Substitutions in an antibody Fv against a DUF6883 domain

A binder at this site had to satisfy two kinds of chemistry at once. The surface mixed a tryptophan and other nonpolar side chains, which benefit from being covered, with glutamates, an arginine and a histidine, which need polar partners once water is displaced. The target was a DUF6883 domain-containing protein from Cytophagales. All structures and binding effects described here were computed, not measured.

Target sequence: MPGRENAIVEDSKIAGYLLNLQHPDGRSKAGFFLRAGFGLGQAEEFRELLLRQAMWHQVSKTEQTKFGTKYIIDGIVETPHHFSFNLRTVWMLGADSEQPKLVTAYPLTP

Starting antibody Fv: VH: QVQLQESGPGLVKPSETLSLTCAVSGHSISDGYFYGWIRQPPGRGLEWIGSINVSGNQYTNPSLKSRATISVDTSKNQFSLKLNSVTAADTAVYYCARQSQSYYDFEYWGQGTLVTVSS VL: DIQLTQSPSFLSASVGDRVTIICRASQGISSSLAWYQQKPGKAPKLLIYAASRLQSGVPSRFSGSGSGTEFTLTISSLQPEDFATYYCQQTRSPPQTFGQGTKVEIK

The predicted pose of the binder on its target:
Amino acid sequence: MPGRENAIVEDSKIAGYLLNLQHPDGRSKAGFFLRAGFGLGQAEEFRELLLRQAMWHQVSKTEQTKFGTKYIIDGIVETPHHFSFNLRTVWMLGADSEQPKLVTAYPLTP
Amino acid sequence: QVQLQESGPGLVKPSETLSLTCAVSGHSISDGYFYGWIRQPPGRGLEWIGSINVSGNQYTNPSLKSRATISVDTSKNQFSLKLNSVTAADTAVYYCARQSQSYYDFEYWGQGTLVTVSS
Amino acid sequence: DIQLTQSPSFLSASVGDRVTIICRASQGISSSLAWYQQKPGKAPKLLIYAASRLQSGVPSRFSGSGSGTEFTLTISSLQPEDFATYYCQQTRSPPQTFGQGTKVEIK
């Protein structure tokens, strides 16, 4: 992924979406990540997990959009509680940006 | 339990190719973990050589990139190192190891094999 | 490339002492740091991952702390089996790099 070393995960993406049980589009994802051990008290650990995935894994798919390029990165993750799953992260690199931003993350079914 | 075992010649002549194999048992190498090679010259520190997984992610230490080749053989549940054009500076204990998911530290290590480069 | 420097390179201590080893990174690595113990003739053993998380089976006298560019390994009460060489390693990104090591010897 171009700019992977500069990738960011916005605070609103974590607390307002991926770990937010009240979010209309994200609540099922939030439920999963909370059961995996990532509550709001583990937000920084969760951010770093997402960023390391972008550093270590190749892009699985790319998609062109009106707002830039989406990069899809898949990889196995394991929590400190030995809970293991295949994680998909979706990143957007805007046409005039050097920093990919996390769009979403969710587990893939085997 | 996952176990790793290095194998290969203990003595290699200068300018030849060092070739090592790591046999993985107790777990399938096709599971998405990274597997790596690390070396340690006698009395010296640890040097990462490179890492690979079966999904095609591969990284090699830039200092060795022109000489080092790491490969995986899923049918034998093994991964391998070839280091070309060796010199006395390549004399070291060579370790294979499996990296943890998410944190990428080296959780499981082989016992190591000494490779001496000498005439 | 991320370089790691350990302090001290050599340490002499007695059983029961508190031992502190420092690892400094040339650039920020957040919490992506591991600590290893190595005894002569043996492979390294993982002690600490993610800067502060204790690996399963490692005694609680070992602890890690730090974030960003400075990290500490602490042994609260040194035991006879703790005389070894200790290495830090950054795990944020390839290429992976190790500190030069800290040898802890009996006084």

Numbering is sequential along each chain. Antibody residues are marked HC (heavy chain) or LC (light chain), and unmarked residues belong to the target. In the starting model, the target's helical W56 was surrounded by HC F34, HC Y59, HC Y104, LC P94 and LC Q96. CDR-H2 met the loop residues H57 and Q58, CDR-H3 reached R52 and the strand from I76 to E78, and the light chain faced E45 and E48. Each mutant was compared with the working design, the best one so far.

The first mutant combined HC S55K + HC N57D in CDR-H2. The serine had only grazed Q58, while the asparagine lay against H57 and Q58 and hydrogen-bonded to the Q58 backbone. In the predictions, the pair appeared to boost binding, and it entered the working design. The lysine hydrogen-bonded to H57 and the D74 backbone, and the aspartate kept the asparagine's contacts while adding a bond to H57. This richer polar network probably helped, though neither substitution was tested alone.

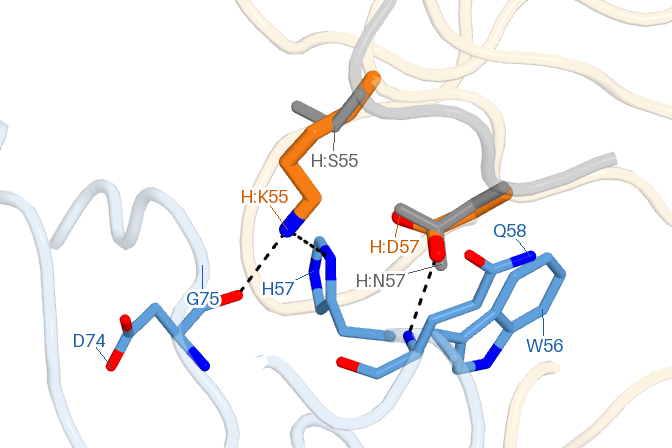
HC S55K + HC N57D near H57, Q58 and D74, with old side chains gray, new ones orange and target residues blue. These views use one predicted model apiece and draw its polar contacts as dashes; a bond that most other predictions lack is treated as absent in the text.

HC Y33A + HC Y104V replaced a CDR-H1 tyrosine that brushed E78 and a CDR-H3 tyrosine that rested on R52 and W56 and hydrogen-bonded to H57. Placed in the working design, the pair shifted predicted binding unfavorably and was dropped. The alanine had no lasting contact, the valine kept only W56, and LC S32 lost its bond to R52. Either missing ring could have contributed.

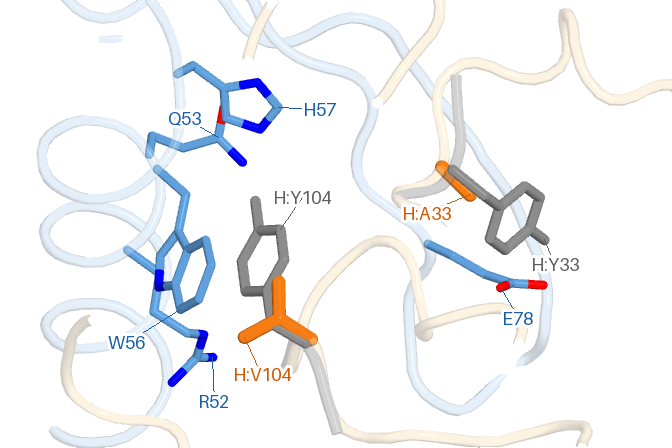
HC Y33A + HC Y104V with target R52, W56, H57 and E78.

HC N53R changed a CDR-H2 residue that scarcely reached H57. With it, the antibody was predicted to grip the target about the same, and the asparagine stayed. The arginine pressed against H57 and hydrogen-bonded to it, but HC K55 and HC D57 lost their bonds to that histidine, and HC K55 also released D74. The arginine seemed to displace existing interactions as it made its own.

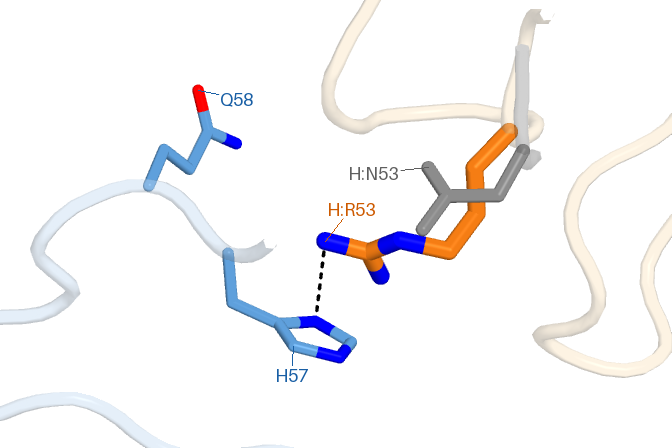
HC N53R beside target H57 and Q58.

HC Y59I replaced a CDR-H2 tyrosine that lay against W56 and hydrogen-bonded to its backbone. Predicted binding stayed put, and the substitution was not kept. Isoleucine still touched W56 but could not make the bond, while small contacts appeared elsewhere, including LC P94 against M55. Nonpolar contact apparently sufficed to match the tyrosine.

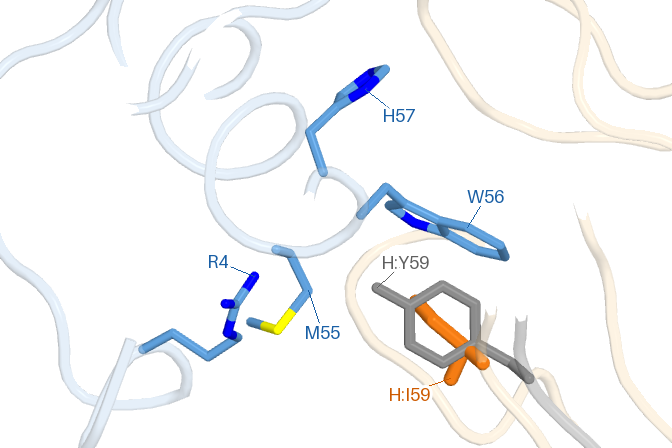
HC Y59I near target M55, W56 and H57.

HC Y59L + LC S32L changed the same tyrosine along with a CDR-L1 serine that hydrogen-bonded to R52. The computed change in binding was essentially none, so the working design stood. HC L59 lay against W56 and LC L32 against E48, each without its predecessor's hydrogen bond. New packing may have roughly offset the lost polar contacts.

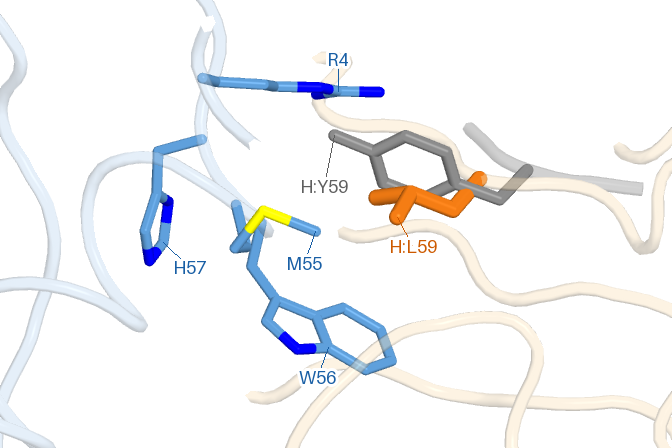
HC Y59L near target M55, W56 and H57.

HC Y104V was then made alone, removing the ring that spanned R52, W56 and H57. In the model it appeared to compromise binding severely, and it was discarded. Valine reached only W56, HC K55 and HC D57 lost their bonds to H57, and HC E107 sat close to the similarly charged E78. The tyrosine probably supported neighboring contacts as well as its own. Why the loss was milder alongside HC Y33A remained unclear.

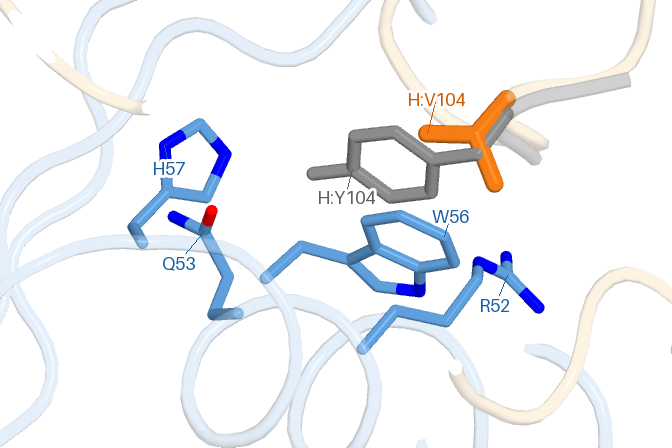
HC Y104V with target R52, Q53, W56 and H57.

LC S93A removed the hydroxyl from a CDR-L3 serine resting against M55. In the working design it left predicted binding where it was, and it was not adopted. Alanine touched M55 too, suggesting that the hydroxyl contributed little.

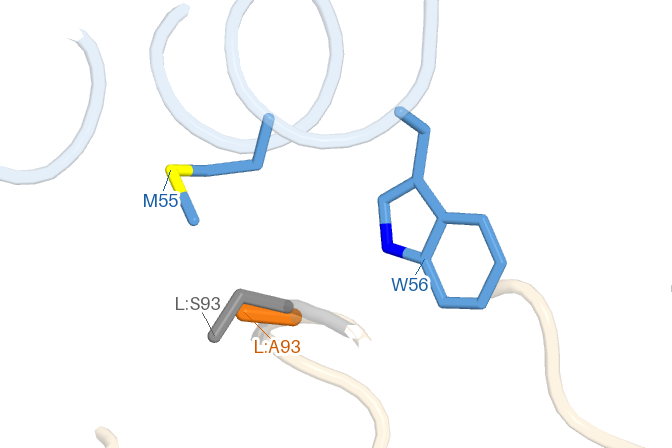
LC S93A beside target M55 and W56.

HC Y59H put a smaller, more polar ring in place of the tyrosine that contacted W56 and its backbone. With it, the antibody was predicted to grip the target better, and the histidine joined the working design. Unlike isoleucine and leucine, it preserved both the packing and the backbone hydrogen bond. Those contacts did not explain its advantage over tyrosine, and a regained contact between HC Q101 and V77 had also appeared in mutants that brought no benefit.

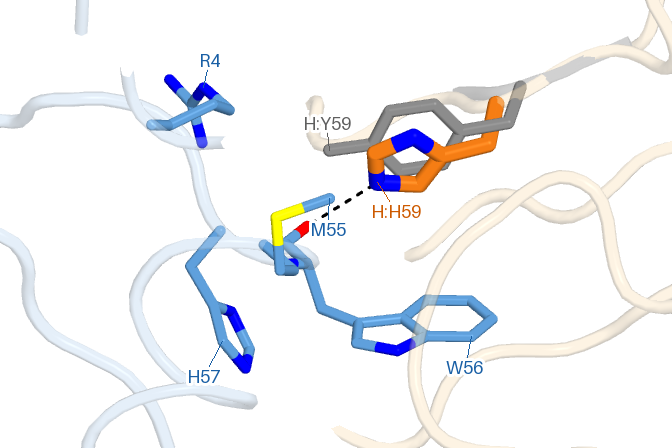
HC Y59H near target M55, W56 and H57.

HC Y104I placed a somewhat larger aliphatic residue than valine where tyrosine met R52, W56 and H57. Predicted binding went down, and the tyrosine was retained. Isoleucine reached both R52 and W56 but offered H57 no hydrogen bond. Together with the valine result, this suggested that the position needed the flat ring, its hydroxyl or both.

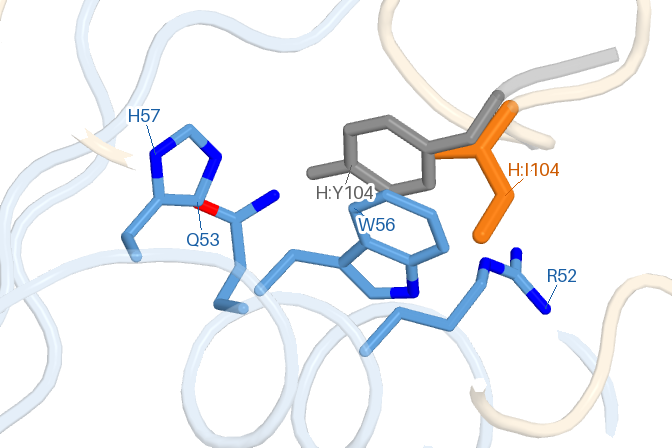
HC Y104I with target R52, Q53, W56 and H57.

LC S30N altered a CDR-L1 serine lying against E48. The calculation showed no real change in binding, and the serine remained. Asparagine also touched E48, which gained a hydrogen bond from the LC S31 backbone but lost a salt bridge that LC R92 made in the working design. The glutamate seemed simply to trade partners.

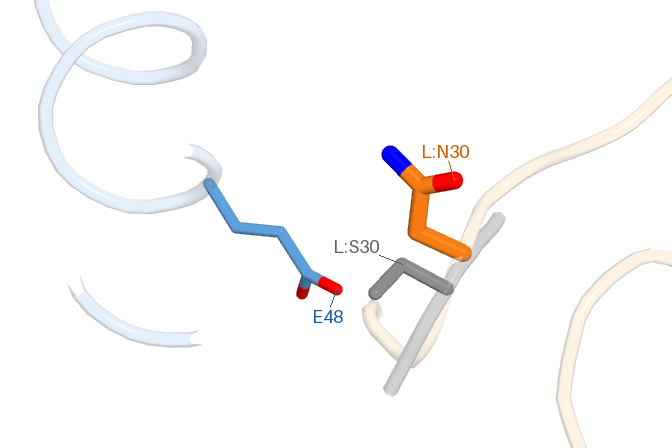
LC S30N beside target E48.

LC Y49M + LC R92G replaced a framework tyrosine that grazed H82 and the CDR-L3 arginine paired with E48. The combination appeared neutral for predicted binding and was not carried forward. Methionine found no stable contact, while the glycine backbone hydrogen-bonded to W56. That bond may have compensated, or the salt bridge may have been worth little, as is common for ion pairs exposed to water.

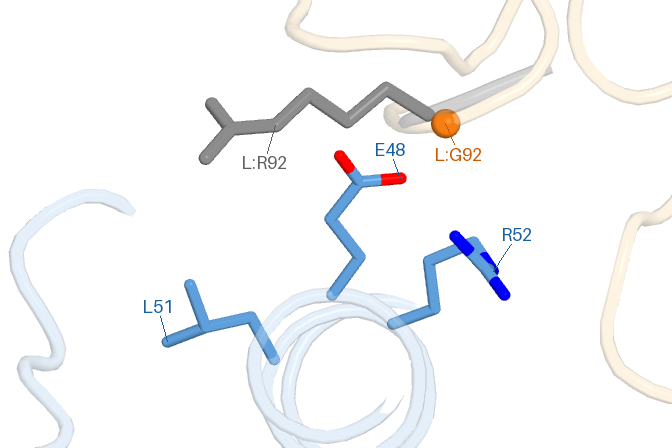
LC R92G near target E48, L51 and R52.

HC D31S + HC K55R changed a CDR-H1 aspartate at the edge of I76 and the lysine bonded to H57 and the D74 backbone. Introducing them left modelled binding about where it was, and neither was kept. Serine made no steady contact. Arginine held on to D74 and, in place of the H57 bond, reached Q58 through its own backbone, which looked like an even exchange.

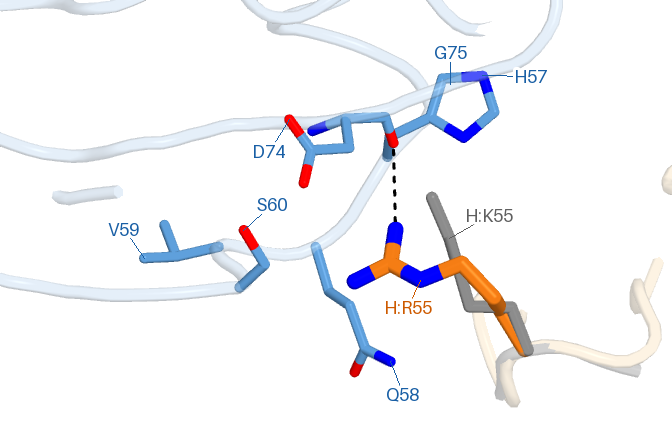
HC K55R near target H57, Q58 and D74.

HC Q101L + LC Q96S replaced two glutamines. The one in CDR-H3 lay across I76 and V77 and hydrogen-bonded to S84, and the one in CDR-L3 touched W56. With this pair, the antibody was expected to grip the target better, and both entered the working design. Leucine covered I76, V77 and E78 without the S84 bond. Serine hardly reached W56, but the LC T91 backbone gained a hydrogen bond to it. Leucine plausibly suited the strand's nonpolar residues, and serine may have made room near the tryptophan, but their effects could not be separated.

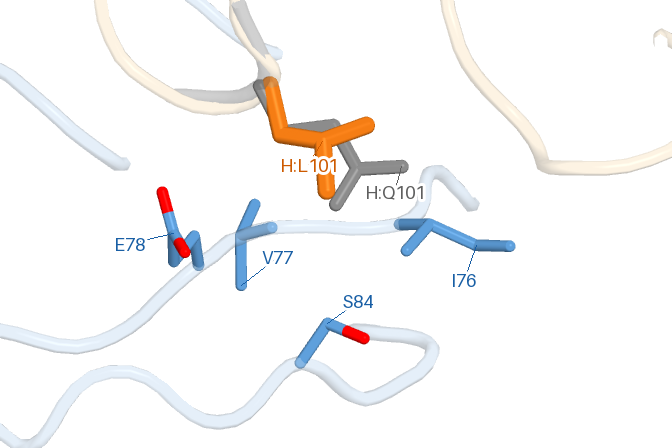
HC Q101L with target I76, V77, E78 and S84.

HC F34V + LC R53M changed a CDR-H1 ring set against W56 and H57 and a CDR-L2 arginine that formed a salt bridge with E45. Computed binding fell, and the pair was rejected. Neither new residue kept a steady hold on the target. Valine was probably too short and methionine lacked the charge, although the cost of each was unknown.

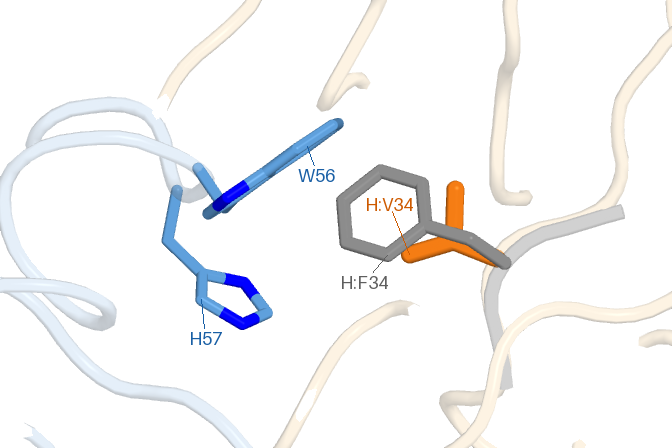
HC F34V beside target W56 and H57.

HC G32V + LC P94A replaced a CDR-H1 glycine that skimmed I76 and a CDR-L3 proline seated against M55 and W56. The predicted change in binding was a decrease, and the working design stood. Valine now touched I76, but HC L101 lost that contact. Alanine only brushed M55, and its neighbors LC R92 and LC S93 let go of W56 and M55, respectively. Competition for I76, a looser CDR-L3 or both may have been responsible.

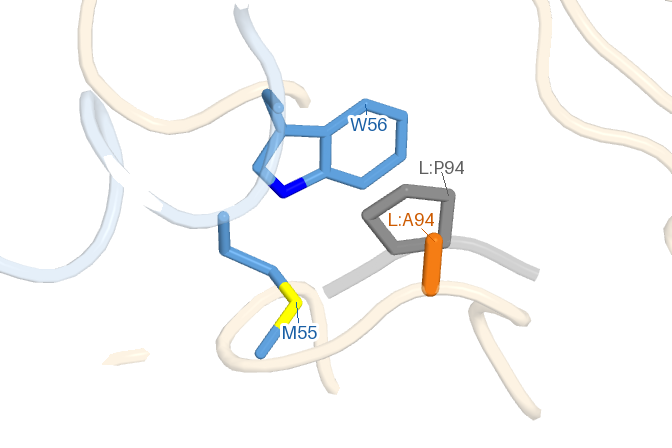
LC P94A beside target M55 and W56.

The best design overall carried HC S55K + HC N57D + HC Y59H + HC Q101L + LC Q96S. It was predicted to bind far better than the starting antibody, and its interface was modelled with confidence.

Final antibody Fv: VH: QVQLQESGPGLVKPSETLSLTCAVSGHSISDGYFYGWIRQPPGRGLEWIGSINVKGDQHTNPSLKSRATISVDTSKNQFSLKLNSVTAADTAVYYCARQSLSYYDFEYWGQGTLVTVSS VL: DIQLTQSPSFLSASVGDRVTIICRASQGISSSLAWYQQKPGKAPKLLIYAASRLQSGVPSRFSGSGSGTEFTLTISSLQPEDFATYYCQQTRSPPSTFGQGTKVEIK

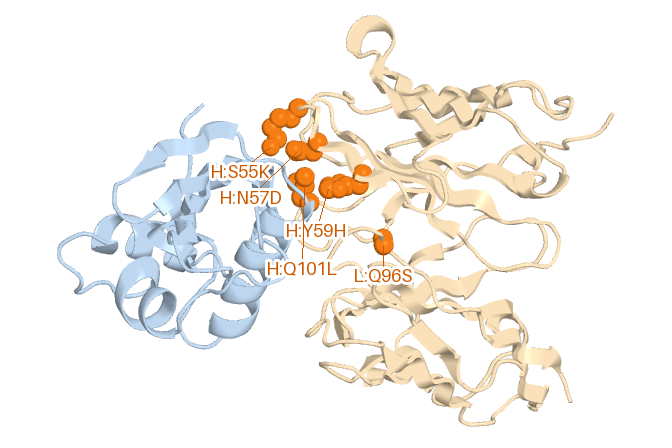
The final complex, with the target pale blue, the antibody pale orange and the side chains that differ from the start as orange spheres.

The predictions favored a binder that surrounded W56 with rings and supplied H57 with hydrogen bonds. The clearest preference was for tyrosine at HC 104, and histidine did best of the residues tried at HC 59. On the evidence of paired substitutions, they also favored a long basic residue at HC 55 with aspartate at HC 57 beside the H57 loop, and a nonpolar leucine at HC 101 over the I76 strand with a small serine at LC 96.

They argued against aliphatic replacements for HC Y104, against losing the HC F34 ring together with the LC R53 charge, and against enlarging HC G32 while removing LC P94. Substitutions that merely gave H57 or E48 a different partner brought no predicted gain.